The target is a plasmid stabilization protein from the Bacteroidota/Chlorobiota group. Its binding site combines an exposed strand edge with neighboring helices, where hydrophobic side chains lie among positively charged ones.

Target sequence: MKIQLTKTFIDRLNKLVDFIAEDKPTTARKFKVDILNRINKLNKMYYRNRKSIHFNDDNIRELIFKGFKIIYKVYLKEKKIVIFAILKYEENVS

Starting minibinder, 92 residues: MSLIEQYYDALKKFKETAAADIPDKVKEELLDKYQFLMLQLVLPIQHEIDGGGDEYDLGAAMKTRQKLAKVKKPEEKIKILEEAIAELEAQQ

Structure prediction before any mutation:
């Protein structure tokens, strides 16, 4: 499976990283690396995360990582996964 | 400065830092910084080679990251980082 990131996702991730880096540059680099490593695991486990409640599409999935919701779509025919959103995840009991 | 030129600049600084007579903690921090800069550049370089567009392919960046994670010596990291940029340039 090919993993692709949209420009919107990259821009939001970079803004989060830049915010952390103002005081903690090493922590910010580790955060970006950890996010991308978690996303790369989707290459083999892309349906194990929950369906997105924000979309009426079973191929749109959410993964929760380090207080963020990362939203992606699986394109089985094209053998690719597109990561298109990252949102701050509030810890609410569903 | 082009993205490829920025990569080679960071690679040069990585090599200079690895050879420098400076405290180990300062050396490790600078090496991590330059390695991170080069890894950050792989994604947009691949995107330019792919002709632009909305989607950025993560493959080359993660392949390079995974190789770097398996080695600790700066000399071995340099070979991996040189191979990464050479593979990107070969696609042009």
């Amino acid at each position: 499976m090919k993993i692709q990131l949209t420009k919107t996702f990259i821009d939001r991730l970079n803004k989060l990283v830049d915010f952390i880096a103002e005081d903690k540059p090493t922590t910010a680099r580790k955060f970006k690396v950890d996010i991308l490593n978690r996303i790369n695991k989707l290459n083999k486990m892309y349906y194990r995360n929950r369906k997105s409640i924000h979309f009426n599409d079973d191929n749109i999935r959410e993964l929760i990582f380090k207080g963020f919701k990362i939203i992606y779509k699986v394109y089985l025919k094209e053998k690719k996964i597109v990561i298109f959103a990252i949102l701050k995840y509030e810890e609410n009991v569903s | 400065m082009s993205l490829i030129e920025q990569y080679y600049d960071a690679l040069k600084k990585f090599k200079e830092t690895a050879a420098a007579d400076i405290p180990d903690k300062v050396k490790e921090e600078l090496l991590d910084k330059y390695q991170f800069l080069m890894l950050q550049l792989v994604l947009p370089i691949q995107h330019e080679i792919d002709g632009g567009g909305d989607e950025y392919d993560l493959g080359a960046a993660m392949k390079t990251r995974q190789k770097l994670a398996k080695v600790k010596k700066p000399e071995e990291k340099i070979k991996i980082l040189e191979e990464a940029i050479a593979e990107l340039e070969a696609q042009q």

All structures and binding effects here are computed, not measured. Mutations are always in the binder, and each round is compared with the parent sequence, the best design so far.

What comes of isoleucine in place of Leu43, glutamine in place of Glu55 and tyrosine in place of Asp57? Leu43, in helix 2, touches target Ile10, while the two strand residues form salt bridges with target Lys80 and Lys2, respectively.

Predicted affinity is higher, and all three mutations are kept. Gln55 hydrogen-bonds to target Lys80, Tyr57 lies against target Lys2 and Gln4, and Ile43 makes only glancing contact. The strand may supply the gain, but no mutation is tested alone.

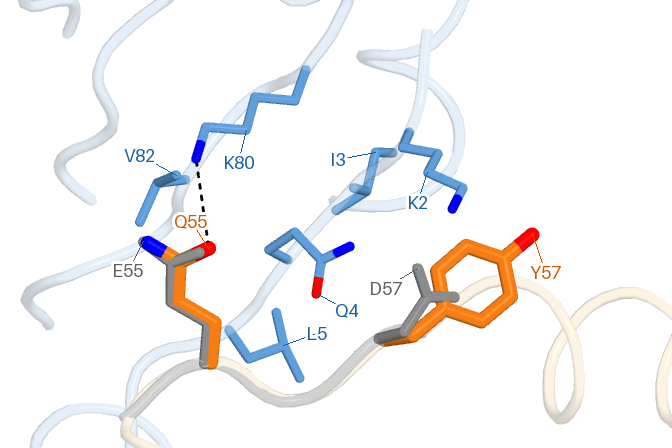
Glutamine in place of Glu55 and tyrosine in place of Asp57 near target Lys2, Gln4 and Lys80, with old side chains gray, new ones orange and target residues blue. Each close-up shows one of several predicted models, with close polar atoms joined by dashes; only those that persist from model to model count as bonds in the text.

How does the binder fare with aspartate in place of Lys25, asparagine in place of His47, glutamate in place of Gln55 and lysine in place of Ala86? Only Gln55 has steady partners: target Gln4, Lys80 and Val82.

It is expected to be a much weaker binder, so the parent sequence stays. Glu55 retains only target Gln4, and binder Gln40, Tyr57 and Leu58 also lose contacts, suggesting a broadly loosened interface.

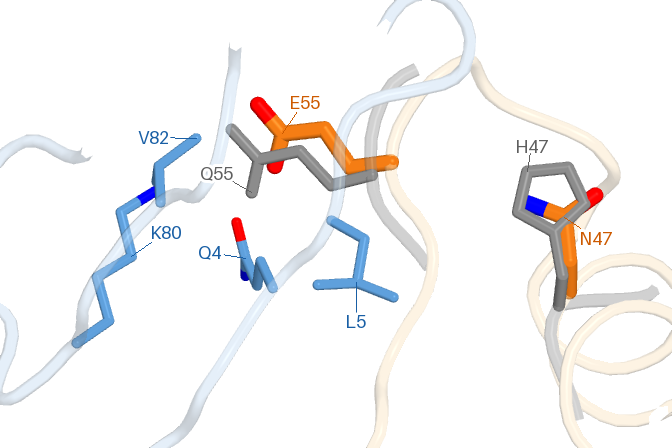
Glutamate in place of Gln55 and asparagine in place of His47, with target Gln4 and Lys80.

What about isoleucine in place of Gln55 alone, where the amide bonds to target Lys80?

This is predicted to be harmful and is dropped. Ile55 touches only target Gln4, and binder Leu58 loses its backbone bond to target Ile3. A side chain unable to hydrogen-bond may secure the strand less well.

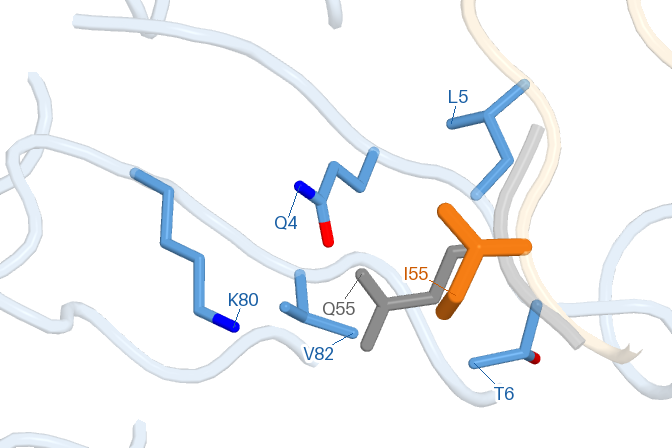
Isoleucine in place of Gln55, near target Gln4, Lys80 and Val82.

What follows from leucine in place of Ala10 and glutamine in place of Arg65? Ala10, in helix 1, has no steady target contact; Arg65, in helix 3, touches target Val33 and hydrogen-bonds to target Asn37.

The pair is predicted to be helpful and is carried forward. Gln65 only brushes those residues and Leu10 gains no partner, so the contacts do not explain the improvement.

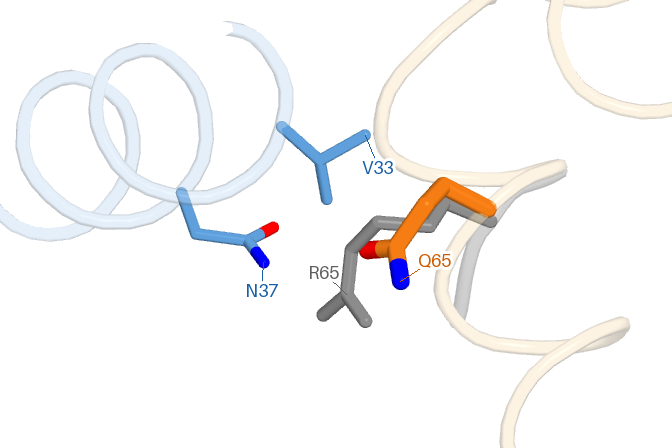
Glutamine in place of Arg65, near target Val33 and Asn37.

With Gln65 just grazing target Val33 and Asn37, what does aspartate in its place do?

Predicted affinity is lower, and glutamine stays. Asp65 hydrogen-bonds to target Asn37, and binder Leu58 and Met62 gain packing. The cost of stripping water from a carboxylate may outweigh these additions.

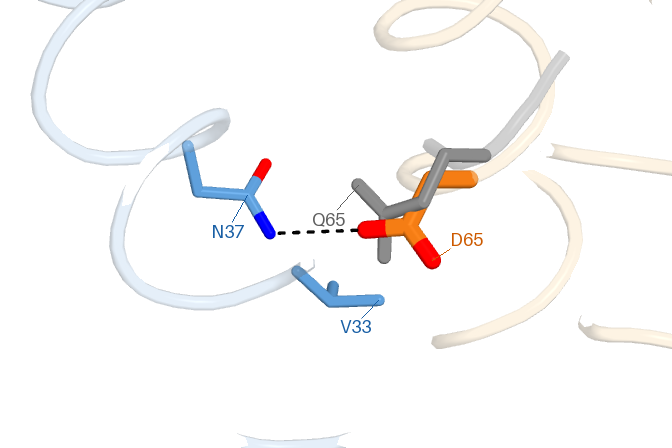
Aspartate in place of Gln65, near target Val33 and Asn37.

What happens with methionine in place of Phe36, asparagine in place of Gln40 and methionine in place of Gln66? In helix 2, Phe36 rests against target Arg29, Lys32 and Val33, and Gln40 hydrogen-bonds to that lysine. Gln66 skims target Asn40.

The set is predicted to be very harmful and is discarded. No reliable bound arrangement emerges. Losing the ring and shortening the amide could both loosen helix 2's hold.

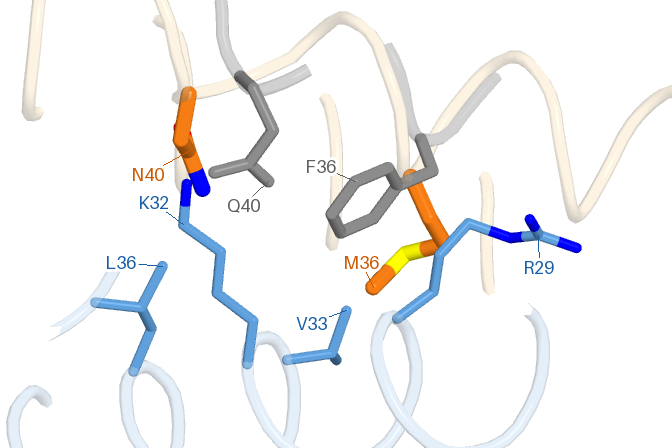
Methionine in place of Phe36 and asparagine in place of Gln40, overlaid on the parent's pose near target Arg29 and Lys32.

How does serine in place of Gln55 compare, given glutamine's contacts with target Gln4, Lys80 and Val82?

Predicted affinity is far lower, so glutamine remains. Ser55 touches and hydrogen-bonds to target Gln4 but seems too short to reach the other two. Polarity alone is apparently not enough.

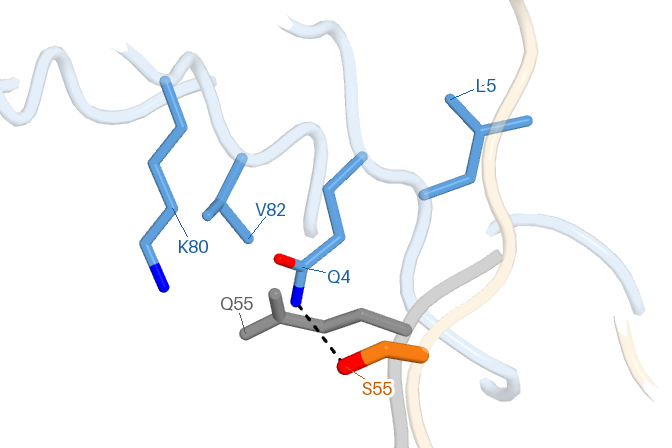
Serine in place of Gln55, near target Gln4, Lys80 and Val82.

What of tyrosine in place of Phe36, histidine in place of Gln40 and alanine in place of Asp54? The first two meet target Lys32, while Asp54, in a loop, shares a backbone hydrogen bond with target Lys7.

A much weaker binder is expected, and none is kept. Tyr36 loses target Lys32, His40 touches it without hydrogen-bonding, and Ala54 loses the backbone bond. Binder Gln55's bond to target Lys80 also disappears, so lost hydrogen bonding is a plausible cause.

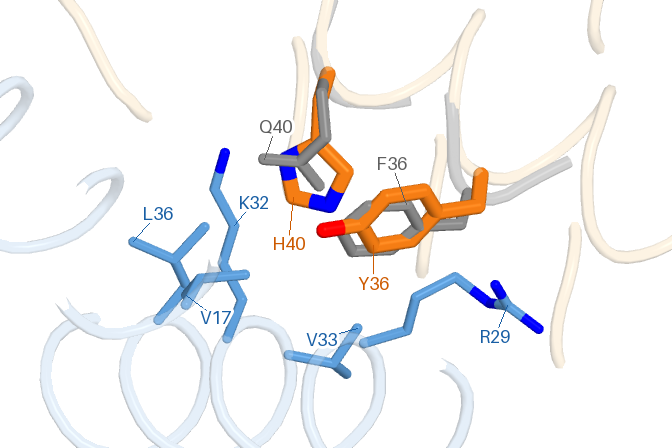
Tyrosine in place of Phe36 and histidine in place of Gln40, near target Arg29, Lys32 and Val33.

What results from tryptophan in place of Phe36, leucine in place of Tyr56 and tyrosine in place of Gln65? Phe36 covers target Val33, which Gln65 grazes. Tyr56 pairs backbones with target Leu5 and leans on target Lys7 and Ile10.

Predicted affinity is much lower, and the parent sequence stands. The binder cannot be placed reliably. Larger rings may crowd the target helix, while leucine may cover less of the strand.

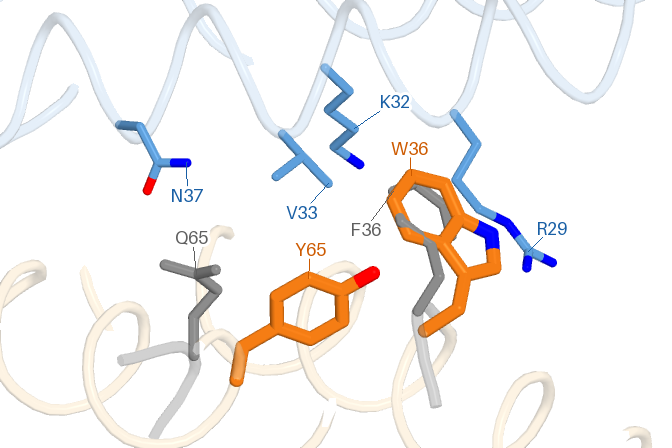
Tryptophan in place of Phe36 and tyrosine in place of Gln65, near target Val33 and Asn37.

What is the effect of alanine in place of Thr17, a helix 1 residue without steady target contact?

The mutation is predicted to be helpful and is kept. Ala17 has no target partner either, but alanine favors helices more than threonine does and may steady the fold.

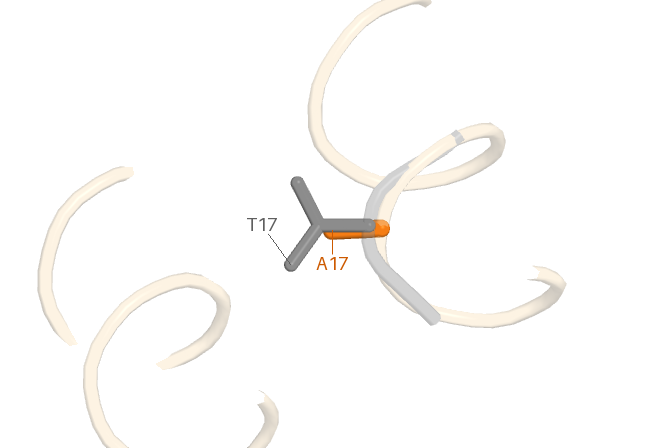
Alanine in place of Thr17, with no target residue close enough to draw.

How do methionine in place of Phe36, phenylalanine in place of Leu58 and histidine in place of Met62 fare? Phe36 lies over target Val33. In helix 3, Leu58 nestles against target Ile3 and Leu5, and Met62 against target Leu36 and Asn40.

They are predicted to be very harmful and are dropped. No dependable complex is modelled. Rigid rings may fit helix 3's largely hydrophobic patch poorly, though losing Phe36 could matter as much.

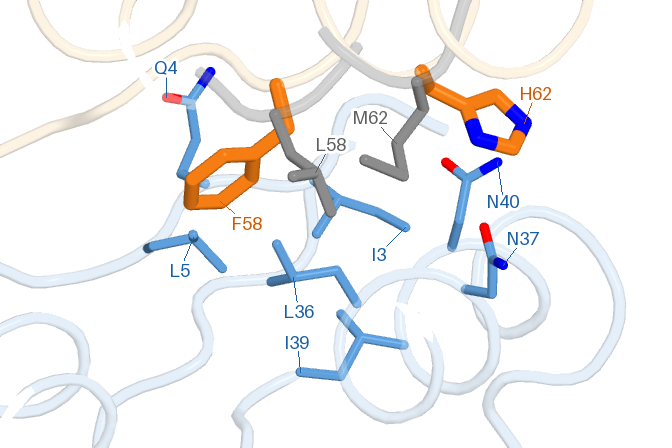
Phenylalanine in place of Leu58 and histidine in place of Met62, overlaid on the parent's pose near target Ile3 and Leu36.

What does aspartate in place of Gln40 do, where glutamine hydrogen-bonds to target Lys32?

Predicted affinity is far lower, and Gln40 stays. The binder's placement becomes uncertain. Although an acid could pair with lysine, aspartate probably lacks the reach or pays too much for partial burial.

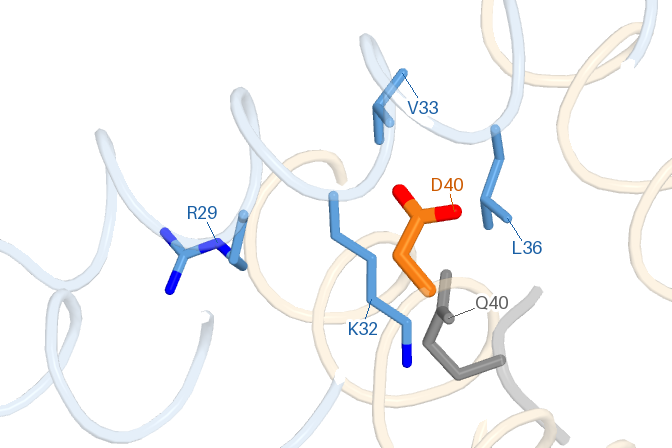
Aspartate in place of Gln40, overlaid on the parent's pose near target Lys32.

What about methionine in place of Ile43 and glutamate in place of Ile78, neither of which steadily touches the target?

The variant is expected to be a much weaker binder and is set aside. It has no trustworthy bound position. A charge replacing helix 4's isoleucine might disturb the fold, but the mutations are not separated.

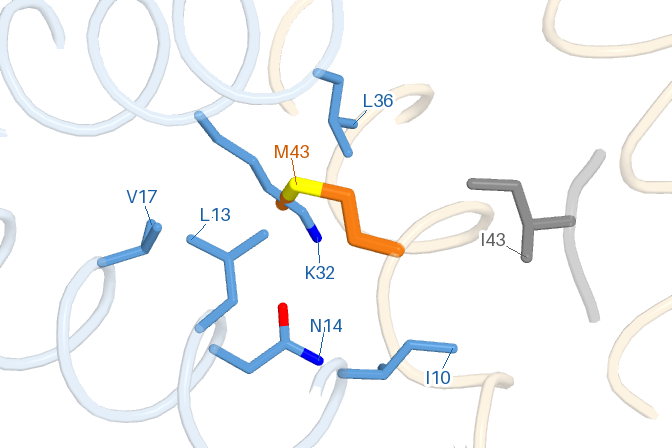
Methionine in place of Ile43, overlaid on the parent's pose near target Ile10 and Leu36.

What comes of lysine in place of Tyr8, glutamate in place of both Asp54 and Gln55, and aspartate in place of Tyr57? Tyr8 has no steady target partner; the others meet target Lys7, Lys80 and Lys2, respectively.

Predicted affinity is much lower, leaving the parent sequence unchanged. No clear binding mode appears. Acids facing lysines seem insufficient in themselves, and losing Tyr8 may also unsettle the fold.

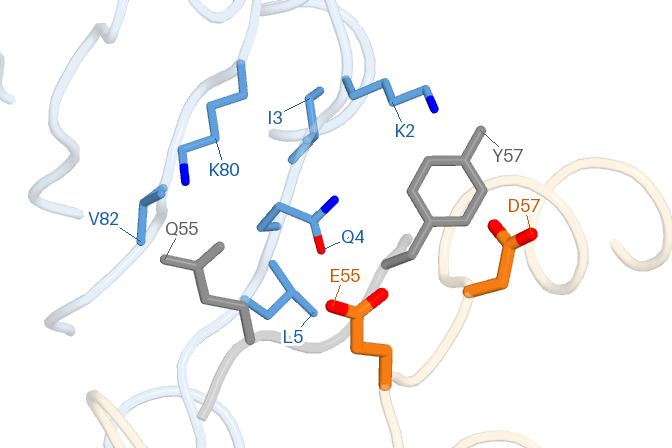
Glutamate in place of Gln55 and aspartate in place of Tyr57, overlaid on the parent's pose near target Lys2 and Lys80.

What happens with aspartate in place of Tyr56, arginine in place of Tyr57 and alanine in place of Gln65? The tyrosines cover target Lys2, Gln4, Leu5, Lys7 and Ile10, while Gln65 brushes target Val33.

This set is predicted to be very harmful and is rejected. The modelled complex is unreliable. Asp56 probably sacrifices hydrophobic packing, and Arg57 may repel target Lys2.

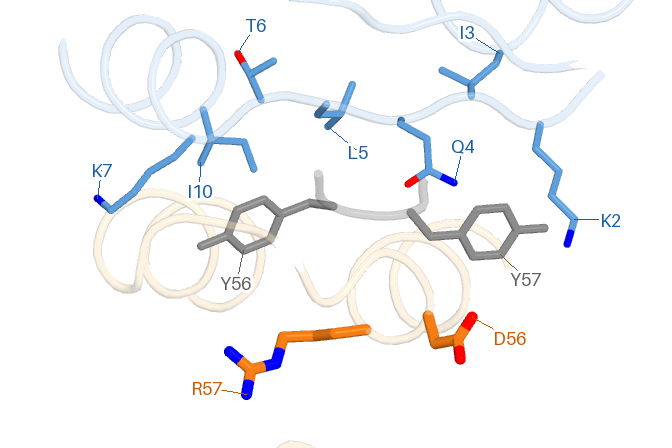
Aspartate in place of Tyr56 and arginine in place of Tyr57, overlaid on the parent's pose near target Lys2 and Ile10.

What follows from serine in place of Ala19 and glutamate in place of Gln91, in helices 1 and 4 and without steady target contacts?

Predicted affinity is far lower, and neither is kept. The new residues gain no partners, yet binder Gln55, Tyr56 and Tyr57 all lose interactions. The effect appears indirect, and the contacts do not reveal its origin.

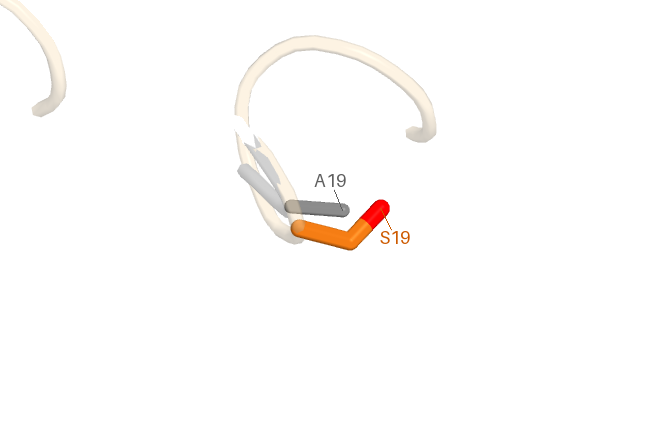
Serine in place of Ala19, with no target residue close enough to draw.

How does the binder fare with valine in place of Leu39, methionine in place of Ile43, asparagine in place of His47 and aspartate in place of Tyr57? Only Tyr57 steadily touches the target, at Lys2 and Gln4.

It is expected to be a stronger binder, and all four are kept. Met43 reaches target Leu5 and Ile10, Asp57 retains contact with target Lys2, and binder Asp32 gains a salt bridge with target Arg29. Flexible methionine may fill space that isoleucine misses, though its share is not isolated. Met43, Asn47 and Asp57 each appear in rejected sets too, so accompanying mutations matter.

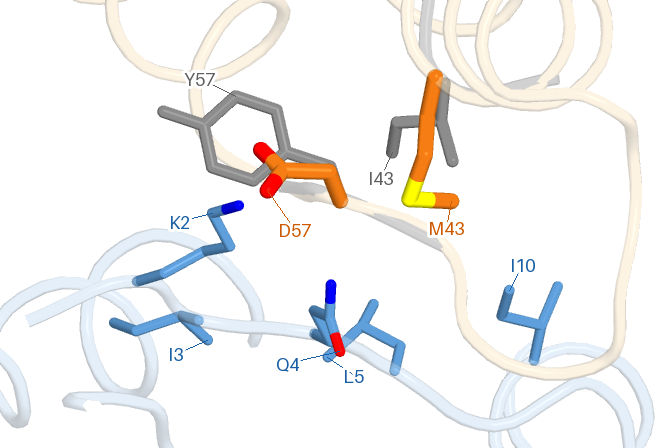
Aspartate in place of Tyr57 and methionine in place of Ile43, near target Lys2, Leu5 and Ile10.

This design is the best overall, with a confidently modelled interface and far higher predicted affinity than the start.

Final sequence: MSLIEQYYDLLKKFKEAAAADIPDKVKEELLDKYQFLMVQLVMPIQNEIDGGGDQYDLGAAMKTQQKLAKVKKPEEKIKILEEAIAELEAQQ

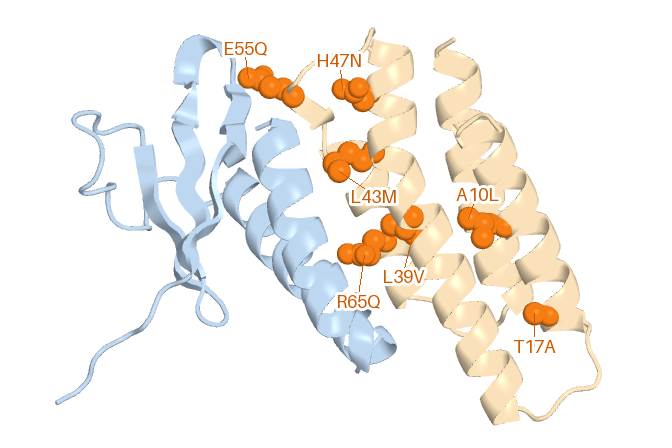
The final complex, with the target pale blue, the binder pale orange and side chains that differ from the start as orange spheres.

The predictions favor a binder whose residues 54, 56 and 58 pair backbones with target Lys7, Leu5 and Ile3. Along this stretch they favor glutamine at 55 to reach target Lys80 and tyrosine at 56 over target Ile10, while 57 can carry tyrosine or aspartate. Nonaromatic hydrophobic side chains at 43, 58 and 62 cover target Ile3, Leu5, Ile10 and Leu36. Facing the target helix, the favored design offers an acid at 32 for target Arg29, phenylalanine at 36 and neutral glutamine at 65 against target Val33, and glutamine at 40 for target Lys32.

They disfavor serine or isoleucine at 55 and aspartate at 40 or 65. Replacing Phe36, Tyr56, Leu58 or Met62 also looks risky, though that evidence comes only from combined mutations. A nearby target lysine is not reason enough to add an acid, and positions outside the interface deserve care because they too can shift predicted affinity.